Mutating a minibinder against a histidine kinase-like ATPase domain

The starting design is a three-helix minibinder of 65 residues, set against a histidine kinase-like ATPase domain-containing protein from Nocardiopsis. All structures and binding effects here are computed estimates that experiments would need to confirm.

Target sequence: MNPNRLWTHRLYPGELPRLSAVRRDLRTDLDGLDDETVDTLVLCGSELFANCVKYTASGHDGGVVRTLWQADDHTLTLGFTDDGLGGTVPALPRTRSTTQWQQAEDQRGLLMIEELSTAWGYSPLCPFGDIGTHTWATFTLTH

Starting design: SEEERRRRRERLLRSLAEYLQEARELGVDPEFLDEMREEAEAVDSLLVIAGYVAVAEDIVAAAQQ

Backbone model:
């Protein structure tokens, strides 16, 4: 058994109708993993992509890159890179109640990612911030 | 401009090479790193290259844990 360590990148136009392709591609690429893990990554991947589309739609060149890699048998990392120069940085409210969360469209997805992933984060891609933001989530594989 | 795009590409690929070298020194599988470098060098899209730089940075961070 030699699990894939680096999946081929996938490039999507930065628009929400591409969510069906993002989900399909994840199910294809993750074929062979247990259904719960695949469902989790498809759900989190959908939310990560939707956030990237928000930043891309704010007037930048359209494009989102999906990266998928595994450094060992136990973890899988899914990332999305967008050209969100000057855009809003993803953040979770620290004191928001469940009711307020249900009304905060942009942040519902981030709370779900925090609940379902082992870790997540974001970073600018260059020291000068001139190409975009990378948002990622890591998932621990049971077995 | 075309000159600015070329300069950004060179910067991104240099950053990638630096992260991949650091990952190699931390013991990450060199075949994995070489595959990533080859894929990044084969594409024209600055955004795709930036995605590989981000992965390399994440790999270094994970290897330092």
């Amino acid at each position: 058994m030699n699990p894939n360590r680096l999946w081929t990148h996938r490039l999507y136009p930065g628009e929400l109708p591409r969510l069906s392709a993002v989900r399909r591609d994840l199910r294809t690429d993750l074929d062979g993993l247990d259904d719960e893990t695949v469902d989790t990554l498809v759900l989190c991947g959908s939310e990560l992509f939707a956030n990237c589309v928000k930043y891309t739609a704010s007037g930048h060149d359209g494009g989102v890159v999906r990266t998928l890699w595994q450094a060992d048998d136990h973890t899988l990392t899914l990332g999305f890179t967008d050209d969100g120069l000057g855009g809003t940085v993803p953040a979770l409210p620290r004191t928001r109640s469940t009711t307020q969360w249900q009304q905060a469209e942009d942040q519902r997805g981030l709370l779900m990612i925090e609940e379902l992933s082992t870790a997540w984060g974001y970073s600018p891609l260059c020291p000068f911030g001139d190409i975009g933001t990378h948002t990622w989530a890591t998932f621990t594989l049971t077995h | 401009s075309e000159e600015e795009r070329r300069r950004r590409r060179e910067r991104l690929l240099r950053s990638l090479a630096e992260y991949l070298q650091e990952a190699r020194e931390l013991g990450v599988d060199p075949e994995f790193l070489d595959e990533m470098r080859e894929e990044a060098e084969a594409v024209d899209s600055l955004l795709v290259i930036a995605g590989y730089v981000a992965v390399a940075e994440d790999i270094v961070a994970a290897a330092q844990q």

Helix 3 of the binder lies across the target's strands, with L47 by target V65 and T81, Y52 by L6 and H9, and V55, D58 and I59 around W69. From helix 2, F32, E35 and M36 meet the target loop carrying L6. From helix 1, R8 forms a salt bridge with target D130 and R11 touches F128.

Round 1. Is the variant with E35Q and E39D, both in helix 2, a poorer binder than the starting design? Prediction: No, an equivalent binder. Binder E35 rests against target L6, whereas Q35 finds no lasting partner. The shorter D39 still grazes L6 but no longer reaches T8 or H9. These contacts appear dispensable, and the starting design stays.

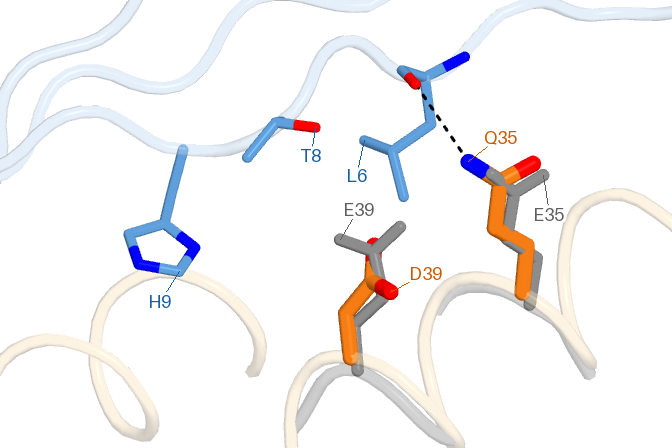
E35Q and E39D near target L6, T8 and H9, with old side chains gray, new ones orange and target residues blue. Here and below, any dashes link polar atoms that lie close in one sampled model; the discussion ignores those that don't recur across predictions.

Round 2. Can the V55R variant, altered in helix 3, out-bind the starting design? Prediction: No, it ties. Valine sits against target T67 and W69, while arginine turns to L6 and hydrogen-bonds to H9 and the W7 backbone. The binder shifts, gaining contacts with target L85 and I131 but losing others, including the salt bridge to D130. Gains and losses may cancel, and V55 stays.

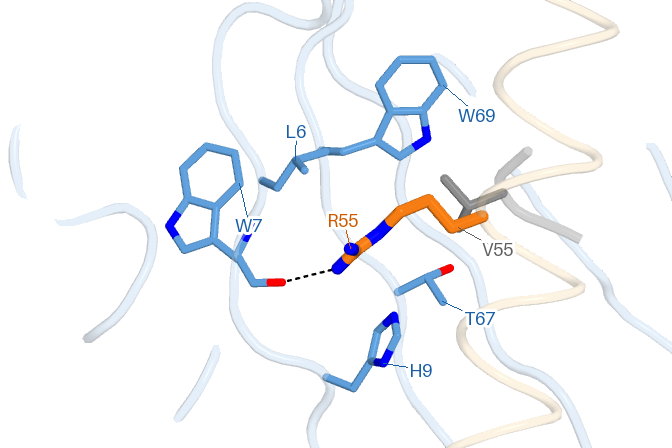
V55R with target L6, W7, H9, T67 and W69.

Round 3. Is the interaction likely to be reinforced by F32N in helix 2? Prediction: No, likely undermined. The phenylalanine ring lies against target R5, L6 and W69, whereas asparagine only brushes N4, R5 and L6. A small polar group probably cannot replace that broad hydrophobic surface, so F32 stays.

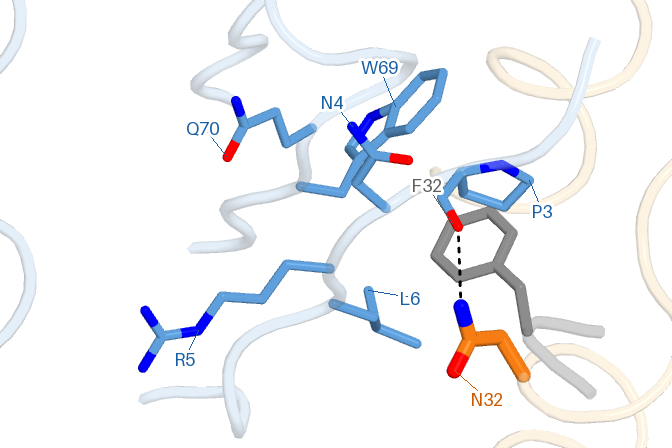
F32N with target N4, R5, L6 and W69.

Round 4. Does binding get worse or better with S45N, in the loop before helix 3? Prediction: Better, most likely. Serine has no regular contact with the target, and asparagine merely skims target L11, which hardly explains the gain. An effect on the binder's own loop is possible. This variant becomes the best design so far.

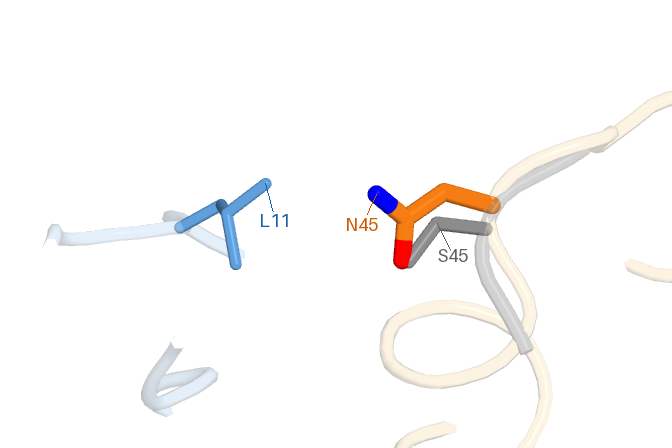
S45N beside target L11.

Round 5. Is the variant with L12Y in helix 1 and L47V in helix 3 a poorer binder than the best design so far? Prediction: No, it binds about equally well. Y12 keeps leucine's contact with target I131 and adds a hydrogen bond to D130. The shorter V47 holds on to target V65, T81 and D82, giving up G63 and V64 and picking up D83. Both may be harmless, or one may offset the other. Neither is kept.

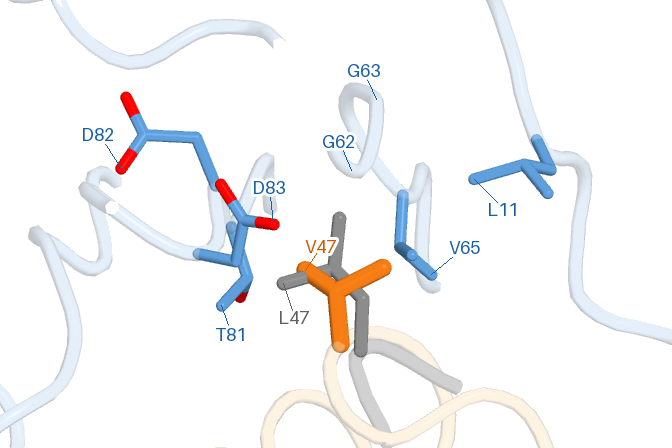
L47V with target G63, V65, T81, D82 and D83.

Round 6. Can the variant with R11N in helix 1 and G51F in helix 3 out-bind the best design so far? Prediction: No, it falls far short. No reliable bound arrangement emerges, so the new contacts are unknown. Beforehand, binder R11 forms a salt bridge with target D130, and G51 lies near H9, V65, T67 and T81. A bulky ring there could force the helix off the strands, though the lost charge may also matter. Both are dropped.

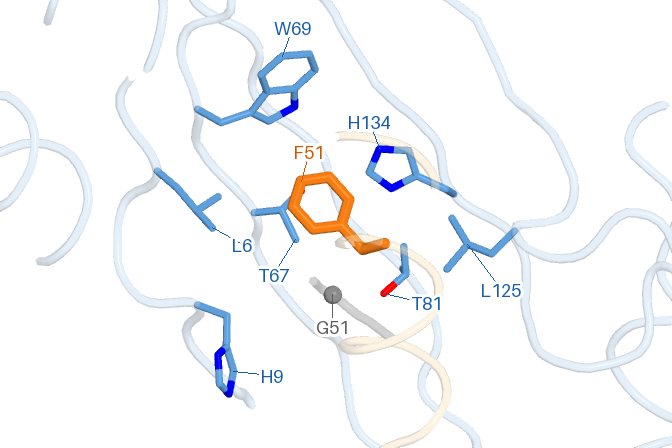
G51F with target H9, T67 and T81.

Round 7. Is the interaction likely to be strengthened by D58L in helix 3? Prediction: Yes, likely strengthened. Aspartate touches target W69 and hydrogen-bonds to H134. Leucine gives up that bond but nestles against both W69 and W136. Two tryptophan rings plausibly suit a hydrocarbon side chain better than a carboxylate, which is costly to strip of water. D58L joins S45N in the best design so far.

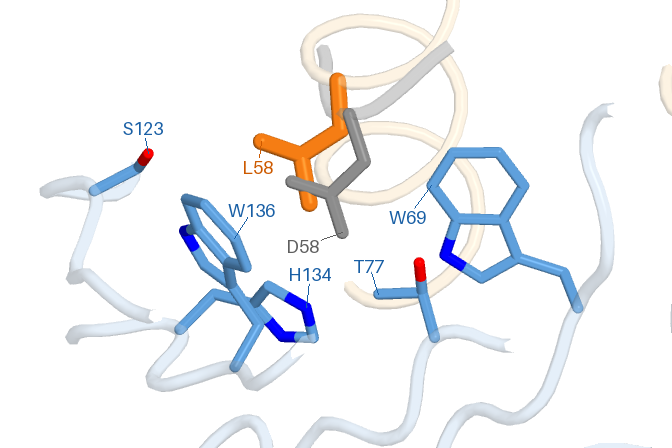
D58L with target W69, H134 and W136.

Round 8. Does binding get worse or better with F32Y and E39D in helix 2? Prediction: Much worse, most likely. Tyrosine stays against target R5 and L6 and hydrogen-bonds to the R5 backbone, but loses phenylalanine's contact with N4. D39 loses a faint touch on target L6. Since E39D is tolerated alongside E35Q in round 1, suspicion falls on the added hydroxyl, though it is not tested alone. Neither mutation is kept.

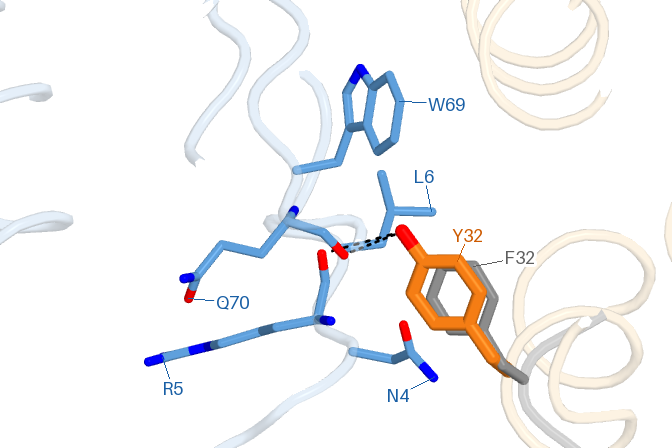
F32Y with target N4, R5 and L6.

Round 9. Is the variant with V55M and I59F, both in helix 3, a poorer binder than the best design so far? Prediction: Yes, a far poorer binder. M55 retains valine's contacts with target T67 and W69 and adds L6, while F59 meets W69 as isoleucine does. These contacts do not account for the drop. Two larger side chains may crowd the tryptophan, but neither can be blamed alone. Both are discarded.

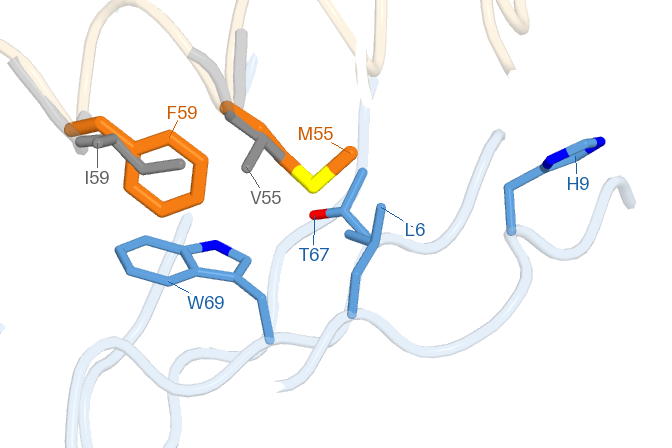
V55M and I59F with target L6, T67 and W69.

Round 10. Can the Y52R variant, altered in helix 3, out-bind the best design so far? Prediction: No, it falls short. Tyrosine lies against target L6 and H9, with a backbone hydrogen bond to H9. Arginine keeps L6 and bonds to the W7 backbone, leaving H9 to bond with binder E39. The new bonds seemingly cannot replace a ring against the histidine, so Y52 stays.

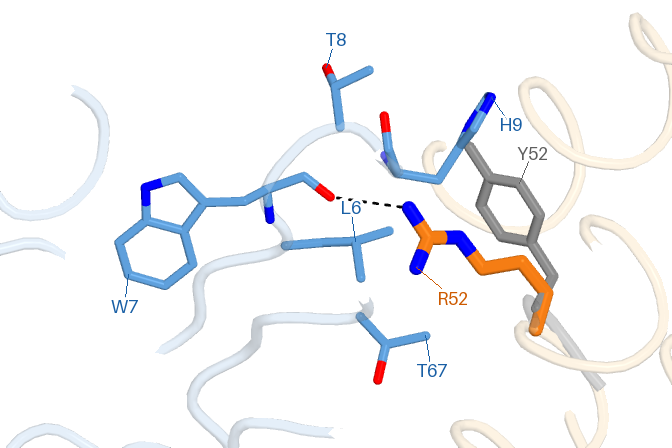
Y52R with target L6, W7 and H9.

Round 11. Is the interaction likely to be reinforced by L47R and L58Q in helix 3? Prediction: No, likely weakened. R47 keeps leucine's contacts with target V65, T81 and D82 and adds hydrogen bonds to the backbone of G62 and G63. Q58 still touches target W69 and W136, but places a polar amide between them. A cost there would fit round 7, although arginine may share the blame. Both leucines stay.

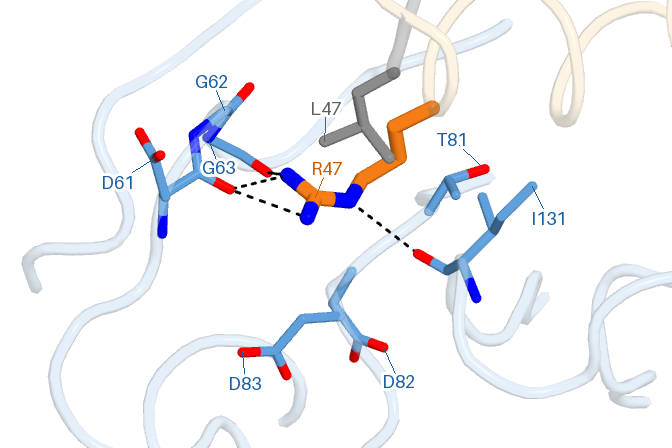
L47R with target G62, G63, T81, D82 and D83.

Round 12. Does binding get worse or better with S15E in helix 1 and G51S in helix 3? Prediction: Better, most likely. E15 reaches target P127, where serine has no steady partner. S51 turns glycine's loose approach to the strands into a contact with target V65 and a hydrogen bond to T81, perhaps filling a small gap. Binder D29 also meets target N2. The credit cannot be divided, and both mutations enter the best design so far.

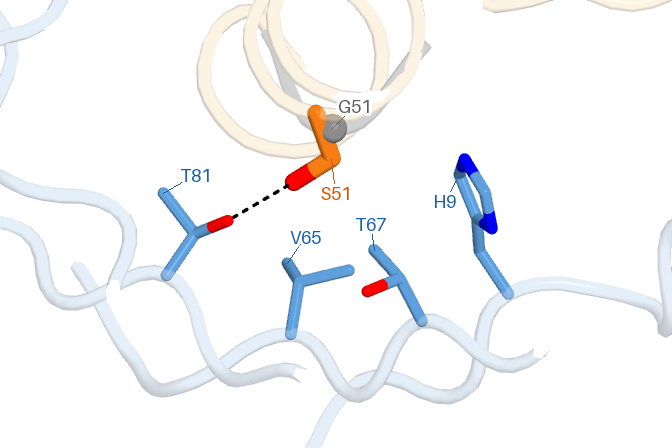
G51S with target H9, V65, T67 and T81.

Round 13. Is the I59V variant, altered in helix 3, a poorer binder than the best design so far? Prediction: Yes, a poorer binder. Both side chains touch target W69, but valine is one carbon shorter and may cover the ring less fully. Binder D29 also loses target N2, and new contacts from binder R11, F32 and E35 apparently do not compensate. I59 stays.

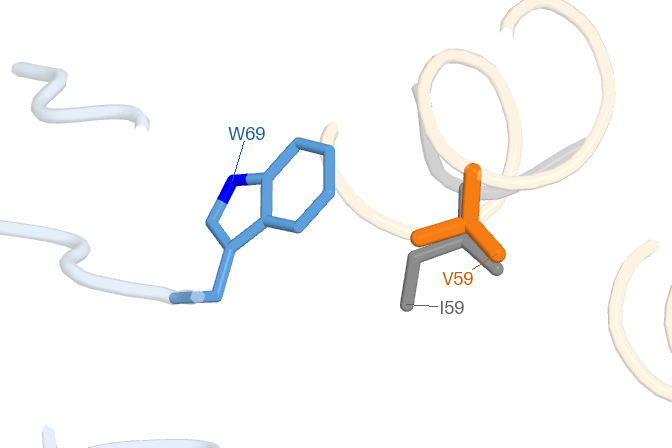
I59V beside target W69.

Round 14. Can the E57A variant, altered in helix 3, out-bind the best design so far? Prediction: No, the two are about level. Neither glutamate nor alanine holds a contact with the target, which probably explains the indifference. Small changes elsewhere, such as binder D29 moving from target N2 to N4, bring no net benefit. E57 stays.

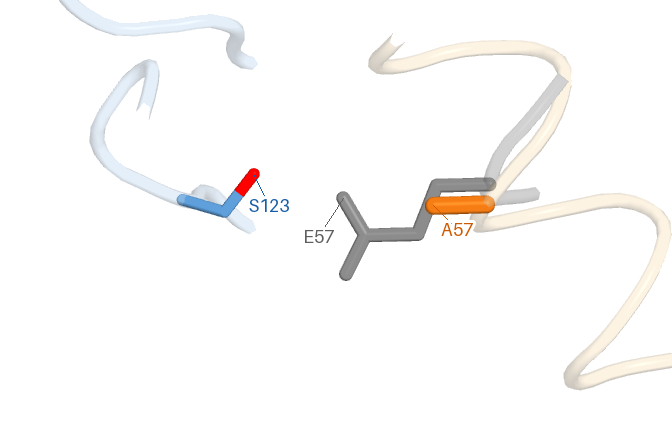
E57A near target S123.

Round 15. Is the interaction likely to be strengthened by V48L in helix 3? Prediction: No, likely left as is. Valine touches target H9, while the longer leucine leans on V65 instead, and binder D29 loses target N2. One modest hydrophobic contact seems as good as the other. V48 stays.

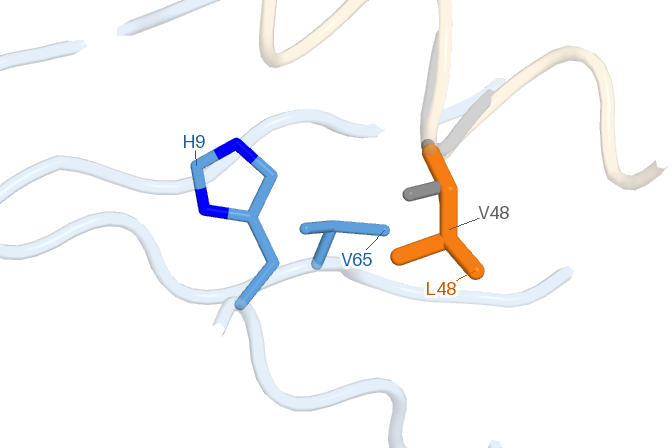
V48L with target H9 and V65.

Round 16. Does binding get worse or better with L47K in helix 3? Prediction: Most likely neither. Like leucine, lysine runs along target V65 and T81, and it adds a hydrogen bond to the G63 backbone and a salt bridge with D83. It loses D82, however, and binder S51 loses target V65. The polar gains may only repay the lost packing, and L47 stays.

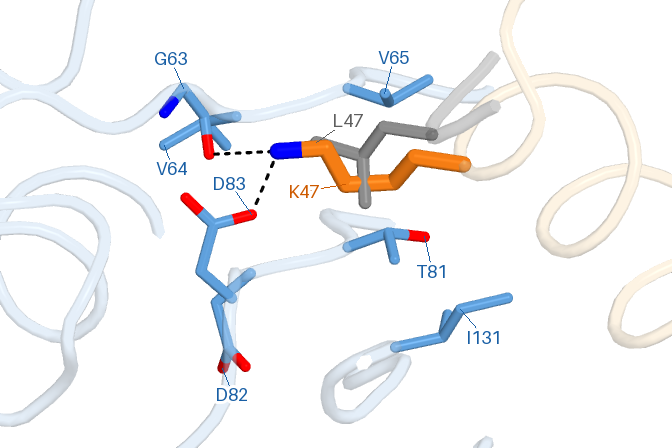
L47K with target G63, V65, T81, D82 and D83.

Round 17. Is the variant with D29E, in the loop before helix 2, and L58F in helix 3 a poorer binder than the best design so far? Prediction: Yes, it binds less well. Aspartate hydrogen-bonds to target N2, which the longer glutamate only brushes. F58 keeps leucine's contacts with target W69 and W136 and adds T77. The lost bond, an awkward fit for the ring, or both could be responsible. Neither mutation is kept.

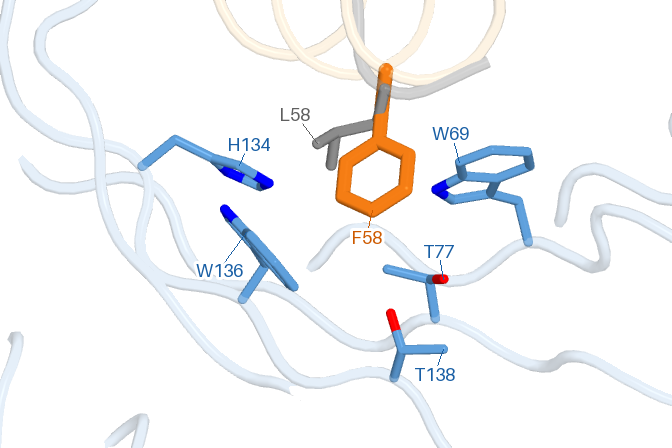
L58F with target W69, T77 and W136.

The best design overall comes from round 12 and carries S15E, S45N, G51S and D58L. Its interface is modelled with confidence, and it is predicted to bind far better than the starting design.

Final design: SEEERRRRRERLLRELAEYLQEARELGVDPEFLDEMREEAEAVDNLLVIASYVAVAELIVAAAQQ

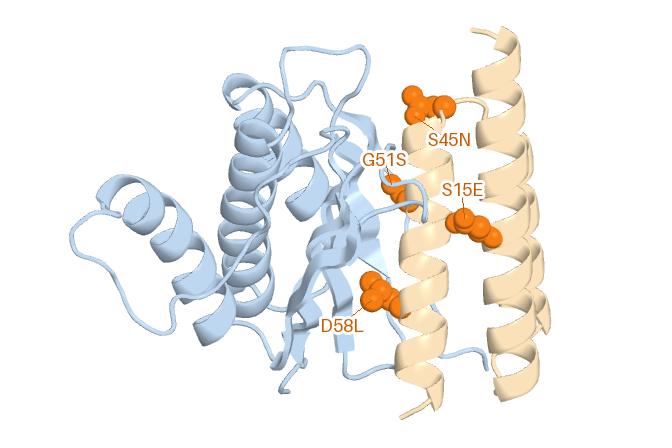
The final complex, with the target pale blue, the binder pale orange and side chains that differ from the start as orange spheres.

The predictions favor a closely fitted, largely hydrophobic helix 3 across the target's strands. Around target W69 and W136, they prefer leucine at binder position 58 and isoleucine at 59, beside V55. Phenylalanine at 32 and tyrosine at 52 suit the stretch around target L6 and H9. Serine at 51 supplies a small hydrogen-bonding side chain for target T81 and is favored together with E15, which meets P127. Asparagine at 45 helps for unclear reasons. Binder R8 and D29 provide polar links to target D130 and N2, while positions 47, 48 and 57 allow some variation.

The predictions argue against asparagine at 32, arginine at 52 and valine at 59. Evidence from paired mutations also advises caution with a large ring at 51, tyrosine at 32, glutamine or phenylalanine at 58, and enlarging 55 and 59 together. Extra hydrogen bonds or salt bridges bring no predicted gain here when they displace existing packing.